# Nanobody variants against YhbY

The target was YhbY from Desulfobacterales, an RNA-binding protein involved in ribosome assembly. The sequence used may represent a single domain of it.

Target sequence: MEKLKGFEKKYLRGLAHGRKPLVLIGQKGVTPALFKAIDAALDTHELIKIKFNDFKEKDQKAAACDDIETQTGAVLVGTIGHMAIFYRPQADPDRRKIIIPGRPAKKNLSNI

Starting nanobody (VHH): EVQLVESGGGLVQAGGSLRLSCVASGITESSYAMAWYRQPPGNERDWVATIRYDIPNYADSVKGRFTVSRDNAKNTLYLQMNSLEPEDTATYYCWDIKRDIWGQGTLVTVSS

Predicted structure:
Amino acid sequence: MEKLKGFEKKYLRGLAHGRKPLVLIGQKGVTPALFKAIDAALDTHELIKIKFNDFKEKDQKAAACDDIETQTGAVLVGTIGHMAIFYRPQADPDRRKIIIPGRPAKKNLSNI
Amino acid sequence: EVQLVESGGGLVQAGGSLRLSCVASGITESSYAMAWYRQPPGNERDWVATIRYDIPNYADSVKGRFTVSRDNAKNTLYLQMNSLEPEDTATYYCWDIKRDIWGQGTLVTVSS
């Protein structure tokens, strides 16, 4: 996927505003069990919030976010307090639930 | 009963190459996501690479040297390992993420 632009990240943050965190990350970081949970949540929702419970230091949160991006292929679109917002669209464009304005996207609407 | 069997491990000199295979048996449909992990002697199991559909992701330590791929017709996951270094010495495991099953591992030893 092409790198997200700043206005696209802002759009996604707006979509995420009312969503509840689906995944909690603790001191153990990205274990296989946590990775499976994150992957399933992204596969279902494409845009999720992850809550950091035991991360008080800015660098610890940043390292965890980098690790999540690397392992899952998701893109960090923002952080708000104790939460981070991640986006990973469906691999098949026809299955994507979120449409980023200005990008080619295919959903059932495009096939009317 | 679904089983994963890794093969292709062995002893290789630094700078060499190996190709690992992971054959899945007892399945009627391929998992959309598979991964390779490795466990160096005396250490925890580390993530190496994931392939979801046809989209690979790699740990920074192996990026550019390792290539994950699969052949769904043969239910086989591959890991091509080039430019091997002694720190790549580990038991390599494949993981079917959706089914949450692991292979028994194949040992790779890289000598200087």

The site was mostly helical. One stretch of the target supplied P32, F35, K36, D39, A40 and D43, and another supplied T70, Q71 and T72, with G73 and R88 in loops. Numbering runs sequentially along each chain and follows no antibody scheme.

In the starting design, the binder's framework residues Y37 and W102 rested on target P32, and binder W47 lay against target T70 and Q71. The CDR loops supplied the remaining contacts.

Every structure and every verdict of stronger or weaker came from computation, with no affinity measured. Each variant was made from the baseline, the best design up to that point, and compared with it. Mutation positions always refer to the binder.

## I to Y at position 97

Changing I to Y at position 97, in CDR3, made predicted binding much weaker. The isoleucine had packed against target F35. The variant had no reliable pose, so it was unclear whether the larger ring or its hydroxyl was responsible. The starting design remained the baseline.

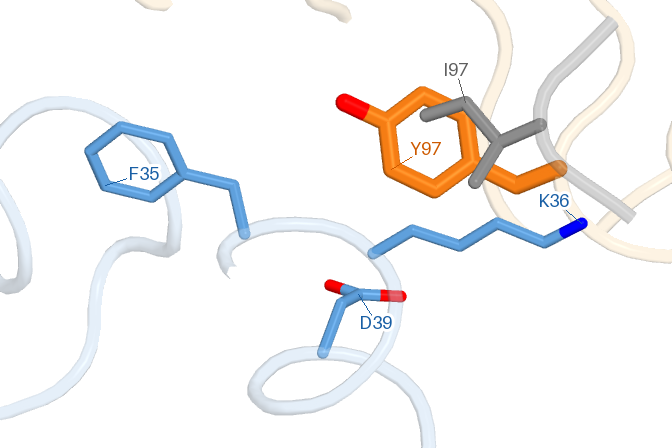
I to Y at position 97 near target F35, K36 and D39, with the old side chain gray, the new one orange and target residues blue. Dashes in these pictures mark polar contacts in a single prediction; the text follows the consensus of the predictions, so the two can differ.

## R to W at position 52

With R to W at position 52, in CDR2, the modelled interaction got far weaker. The arginine had formed a salt bridge with target D39 and lain against target R88, despite their like charges. No dependable pose emerged. Tryptophan removed that repulsion but could not pair with the acid, which suggested the salt bridge mattered more.

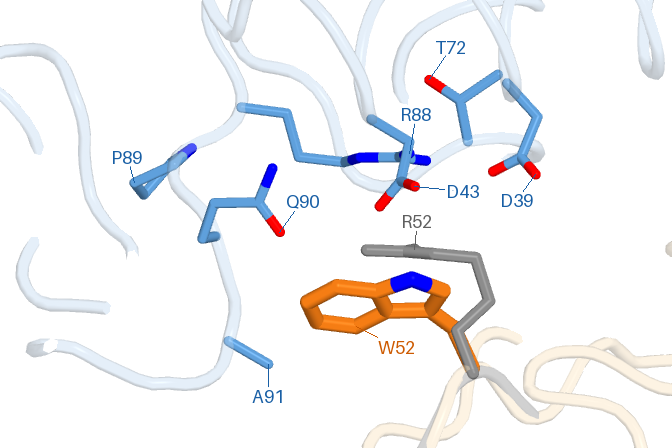
R to W at position 52, laid onto the earlier pose, with target residues including D39, D43 and R88.

## Y to W at position 32, W to N at 95, I to L at 97

Together, Y to W at position 32, W to N at 95 and I to L at 97 sharply weakened predicted binding. In CDR1, Y32 had hydrogen-bonded to target D39. In CDR3, W95 had covered target P32, F35 and K36, while I97 met F35. Losing the broad tryptophan ring was a plausible cost, but the variant could not be placed confidently and no mutation was isolated.

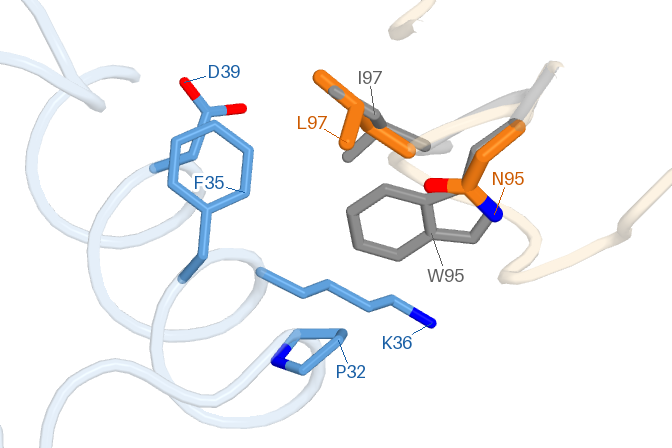
W to N at position 95 and I to L at 97, laid onto the earlier pose beside target P32, F35, K36 and D39.

## D to K at position 100

Predicted binding fell steeply after D to K at position 100, in CDR3. The aspartate had packed against target K36 and formed a salt bridge with it. Reversing the charge probably turned attraction into repulsion, although the model settled on no pose that could show this.

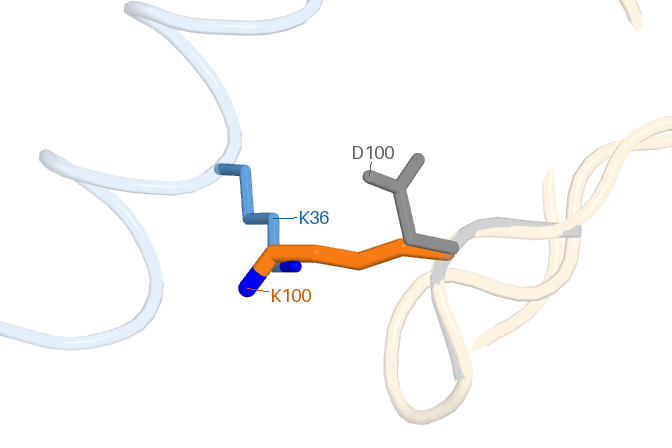
D to K at position 100, laid onto the earlier pose beside target K36.

## N to D at position 57

The mutation N to D at position 57, in CDR2, left the modelled interaction much weaker. The asparagine had only grazed target T70, Q71, T72 and G73, and the variant lacked a trustworthy pose. These target residues lie where a helix ends, and exposed backbone carbonyls there could make a negative charge unwelcome.

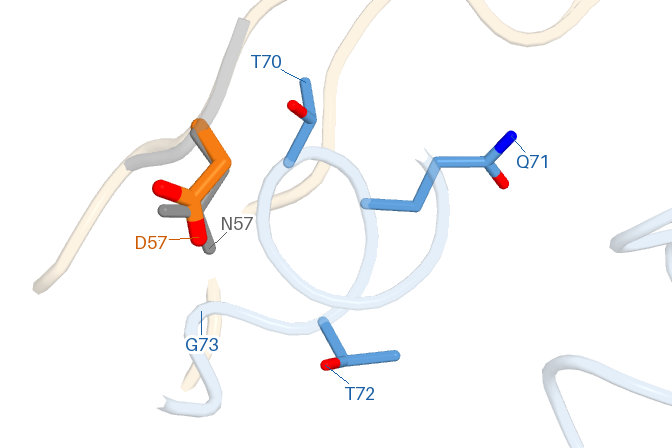
N to D at position 57 beside target T70, Q71, T72 and G73.

## N to R at position 57

Replacing N with R at position 57 gave stronger predicted binding. Where asparagine had brushed the surface, arginine packed against target G73. Its length probably helped it reach the backbone that glycine leaves exposed, and its positive charge may have suited the helix end. R57 joined the baseline.

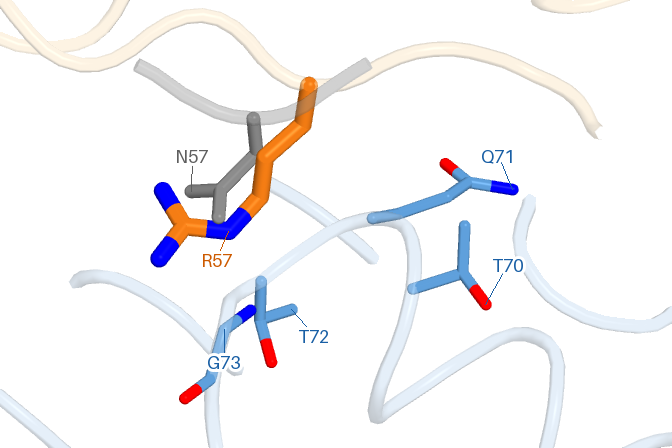
N to R at position 57 beside target T70, Q71, T72 and G73.

## Y to K at position 32, I to T at 55, I to Y at 97

The modelled interaction got much stronger with Y to K at position 32, I to T at 55 and I to Y at 97. Binder K32 replaced a hydrogen bond to target D39 with salt bridges to D39 and D43. Binder Y97 extended the old contact with target F35 across K36 and D39, adding a hydrogen bond to D39 and one involving backbone with K36. Position 55, in CDR2, had no steady contact on either side of the change.

All three mutations were carried forward. Since tyrosine at 97 had fared badly alone in the starting design, its value apparently depended on the rest of the binder.

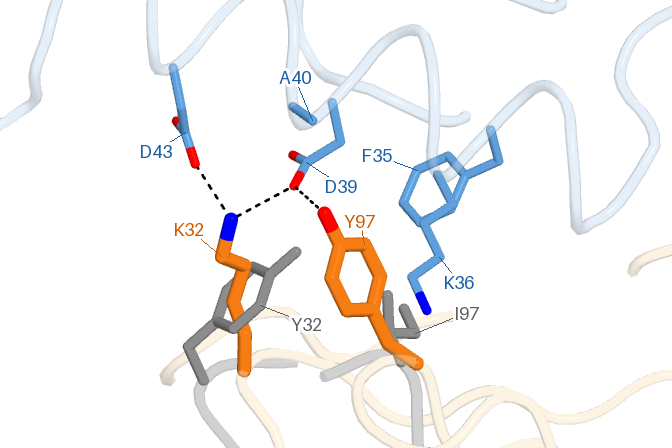
I to Y at position 97 and Y to K at 32, with target F35, K36, D39, A40 and D43.

## K to Y at position 32

Reverting K to Y at position 32 made predicted binding far weaker. Neutral tyrosine could not keep the salt bridges to target D39 and D43, and no reliable pose remained. This isolated the lysine as important to the baseline. The return of a second bulky ring near target D39, alongside binder Y97, may also have caused crowding.

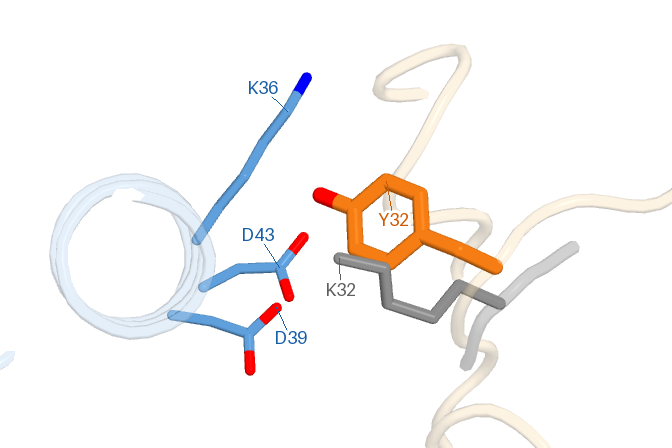
K to Y at position 32 near target K36, D39 and D43.

## R to D at position 52, R to Y at 57, W to Y at 95

Combining R to D at position 52, R to Y at 57 and W to Y at 95 greatly weakened the modelled interaction. In the baseline, binder R52 paired with target D39 and D43, R57 lay on target Q71, T72 and G73, and W95 covered target P32 and F35. An acid facing the target's acids was an obvious suspect, but with simultaneous changes and no dependable pose, the loss could not be apportioned.

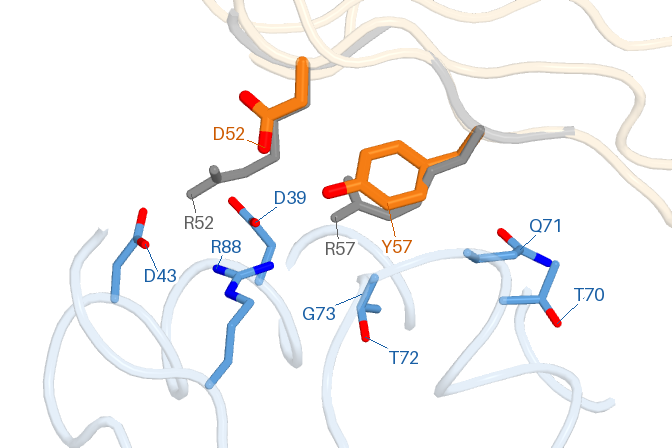
R to Y at position 57 and R to D at 52, laid onto the earlier pose with target residues including D39, D43, T72 and G73.

## D to N at position 100

After D to N at position 100, predicted binding was much weaker. By now the aspartate only skimmed target K36, so direct contact did not explain a loss this large, and the variant had no convincing pose. The charge may have acted at a distance or helped shape CDR3.

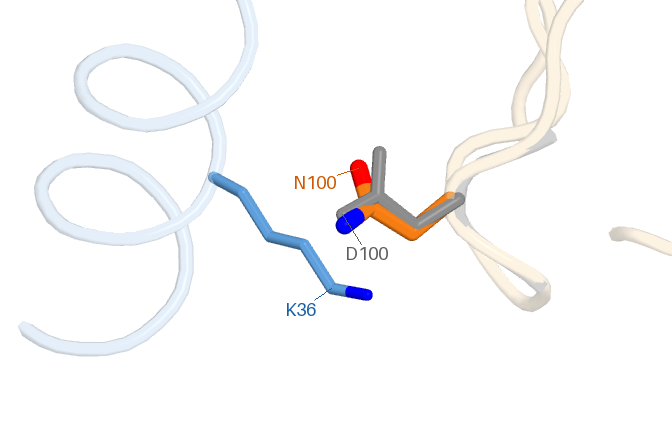
D to N at position 100, laid onto the earlier pose beside target K36.

## Y to E at position 97

Substituting Y with E at position 97 made the modelled interaction far weaker. The tyrosine had lain across target F35, K36 and D39. No pose was predicted with confidence, but glutamate lacked the ring's packing surface and would have brought a negative charge close to D39.

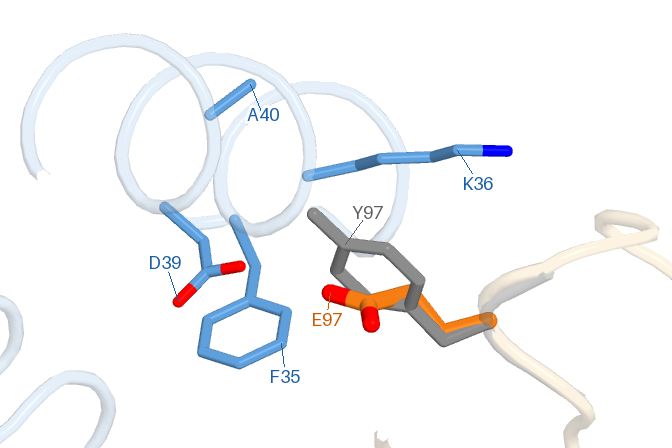
Y to E at position 97, laid onto the earlier pose beside target F35, K36, D39 and A40.

## Y to I at position 97

Predicted binding dropped sharply with Y to I at position 97. Isoleucine still packed on target F35 and K36, but lost the hydrogen bonds and the contact with D39. Elsewhere, binder K32 lost its salt bridge to target D39, R52 stopped packing on D39, and R57 left target T72. New contacts from binder R52, Y53 and D100 to target R88, A91 and K36, respectively, did not compensate. The tyrosine appeared to hold its neighbours in place as well as making its own contacts.

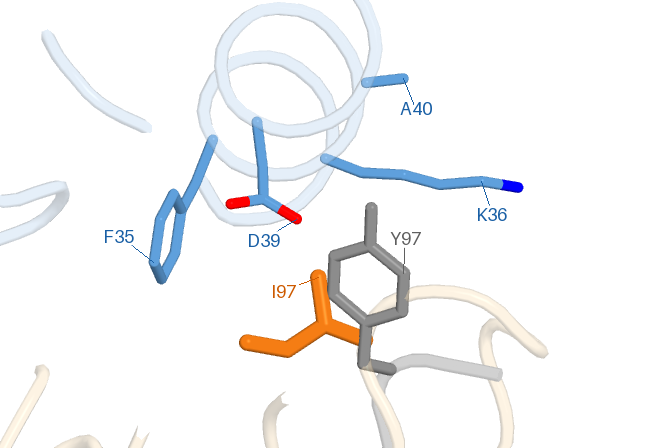
Y to I at position 97 beside target F35, K36, D39 and A40.

## K to N at position 98

With K to N at position 98, in CDR3, the modelled interaction got stronger. Both side chains made only glancing contact with target K36, so the contacts offered no explanation. Removing a positive charge near that lysine may have eased repulsion. N98 was kept in the baseline.

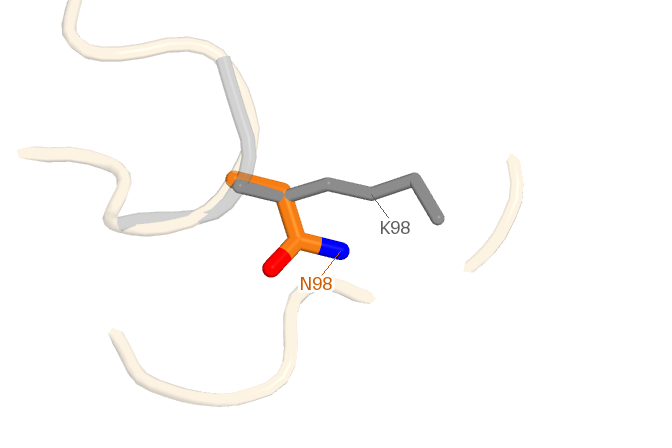
K to N at position 98, with no target residue close enough to be drawn.

## Y to E at position 97, N to H at 98, D to Y at 100

The set Y to E at position 97, N to H at 98 and D to Y at 100 weakened predicted binding. The nanobody took a different pose, in which E97 had no steady partner. Positions 98 and 100, previously just brushing target K36, moved elsewhere: H98 packed on target E69 and T70, and Y100 on target E2 and K3. These contacts apparently did not make up for the arrangement lost around Y97.

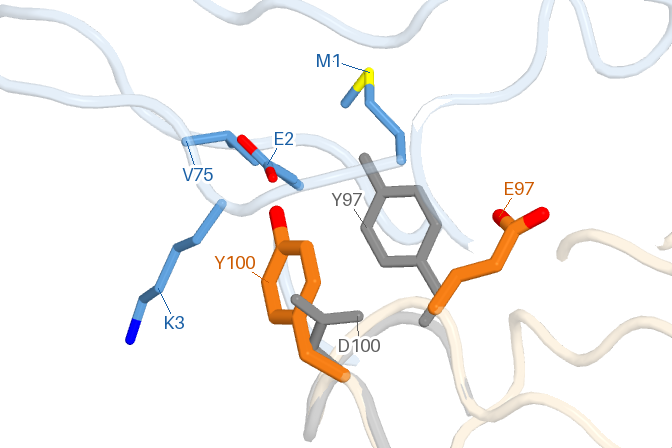
Y to E at position 97 and D to Y at 100, with the old binder laid onto the new pose near target M1, E2, K3 and V75.

## D to N at position 100, alongside N98

On the baseline carrying N98, D to N at position 100 again gave much weaker predicted binding. The aspartate's contact with target K36 was still marginal, and the variant again had no reliable pose. Because asparagine is nearly the same shape, the repeated loss pointed to the charge.

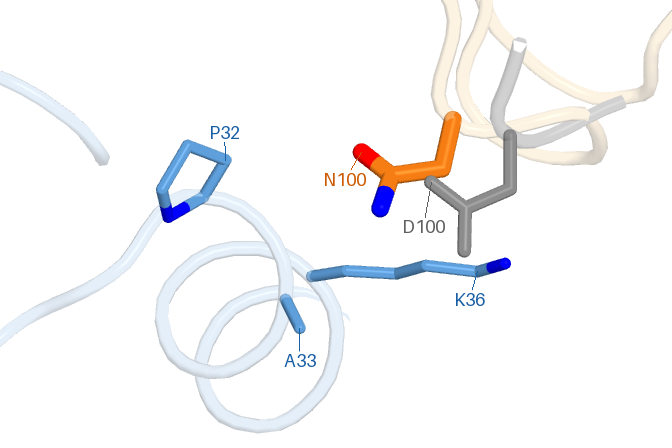
D to N at position 100 near target P32, A33 and K36.

## R to S at position 52, R to K at 57, N to H at 98

The modelled interaction became far weaker with R to S at position 52, R to K at 57 and N to H at 98. Serine could not reproduce the salt bridges from R52 to target D39 and D43. R57 had packed on target T72 and G73, and N98 had hardly met target K36. The lost bridges were a likely cause, but no firm pose emerged and the effects could not be separated.

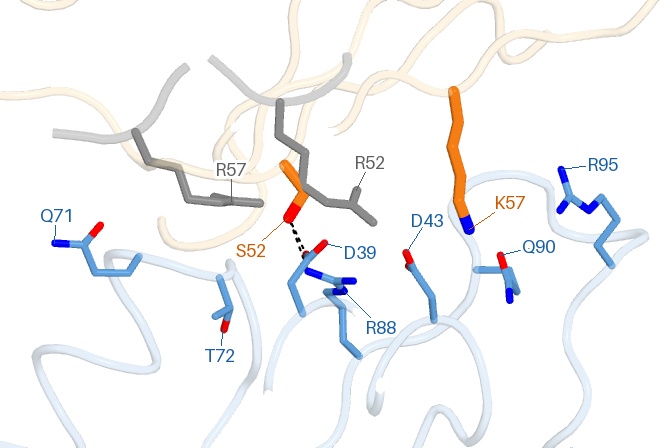
R to S at position 52 and R to K at 57, with target residues including D39, D43, Q71, T72 and R88.

## R to G at position 57

Changing R to G at position 57 weakened predicted binding by a wide margin. The packing on target T72 and G73 gave way to a faint touch on T70, and binder R52 no longer packed on target D39. Binder A33 and T50 gained contact with target F35, and binder W47 with target D67. The nanobody seemed to have shifted once the long side chain was gone.

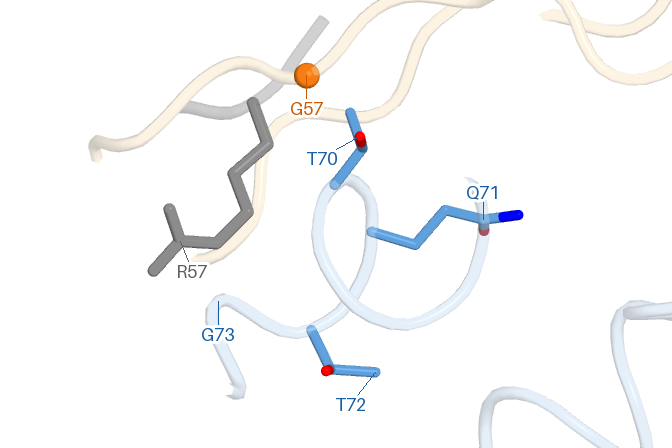
R to G at position 57 beside target T70, Q71, T72 and G73.

## T to I at position 55, R to N at 57, Y to V at 97

Predicted binding was weaker with T to I at position 55, R to N at 57 and Y to V at 97. Position 55 still had no steady contact, and N57 only grazed target T70 through G73. V97 kept the packing on target F35 and K36 but made no hydrogen bonds and missed D39. Binder K32 lost its salt bridges, and R52 traded packing on target D39 for R88, while binder Y53 met target A91. This resembled the shift with isoleucine at 97, though valine's share was not isolated.

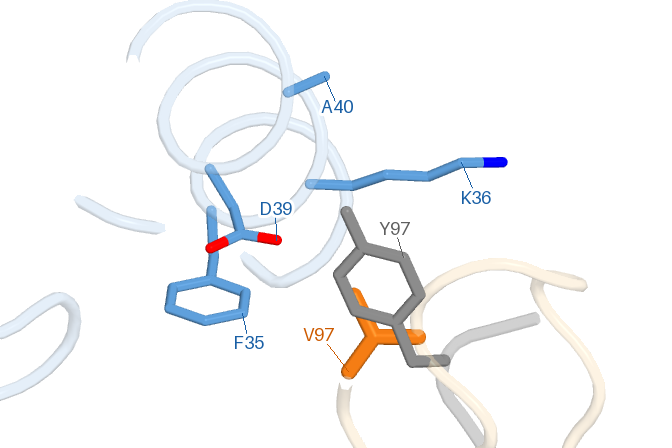
Y to V at position 97 beside target F35, K36, D39 and A40.

## R to Q at position 57

The modelled interaction got weaker after R to Q at position 57. Glutamine only brushed target T70, Q71 and G73, whereas arginine had packed on T72 and G73. A shorter, neutral side chain apparently could not hold this edge as well, and the baseline kept R57.

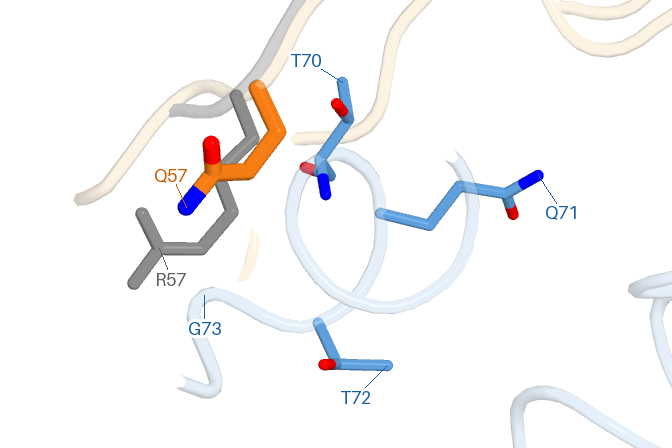
R to Q at position 57 beside target T70, Q71, T72 and G73.

## The final design

The best design carried Y to K at position 32, I to T at 55, N to R at 57, I to Y at 97 and K to N at 98. Its interface was modelled with confidence, and its predicted binding was much stronger than that of the starting nanobody.

Final sequence: EVQLVESGGGLVQAGGSLRLSCVASGITESSKAMAWYRQPPGNERDWVATIRYDTPRYADSVKGRFTVSRDNAKNTLYLQMNSLEPEDTATYYCWDYNRDIWGQGTLVTVSS

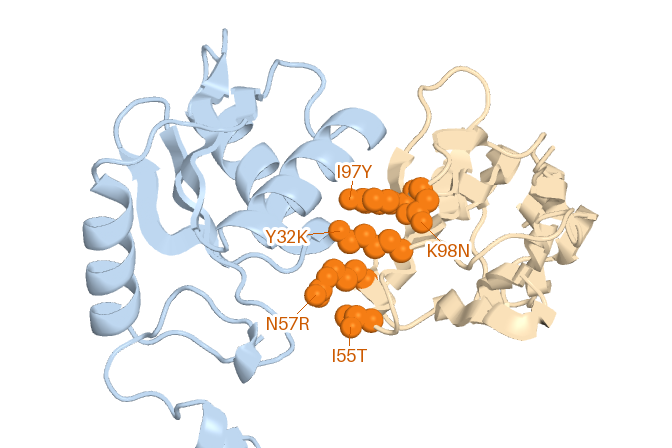
The final complex, with the target pale blue, the binder pale orange and the side chains that differ from the start as orange spheres.

## What the predictions favored against YhbY

The predictions favored positive side chains facing target D39 and D43, supplied by binder K32 and R52. Every variant that replaced R52 fared much worse, despite that arginine's closeness to target R88. With K32 present, binder position 97 was best served by tyrosine, which combined packing along target F35, K36 and D39 with hydrogen bonding.

Aromatic residues covered the neighbouring surface: binder W95 on target P32, F35 and K36, binder Y37 and W102 on P32, and binder W47 on target T70 and Q71. None was mutated alone, so their individual worth remained untested. At target T72 and G73, the long, positive R57 did better than asparagine, aspartate, glutamine or glycine.

Near target K36, the predictions favored keeping binder D100 and using neutral asparagine in place of lysine at 98, although both positions ended with little direct contact. The changes to avoid were removing the positive charge at 32 or 52, placing an acid at 57 or 97, shrinking Y97 to an aliphatic side chain, and neutralizing or reversing the charge at 100.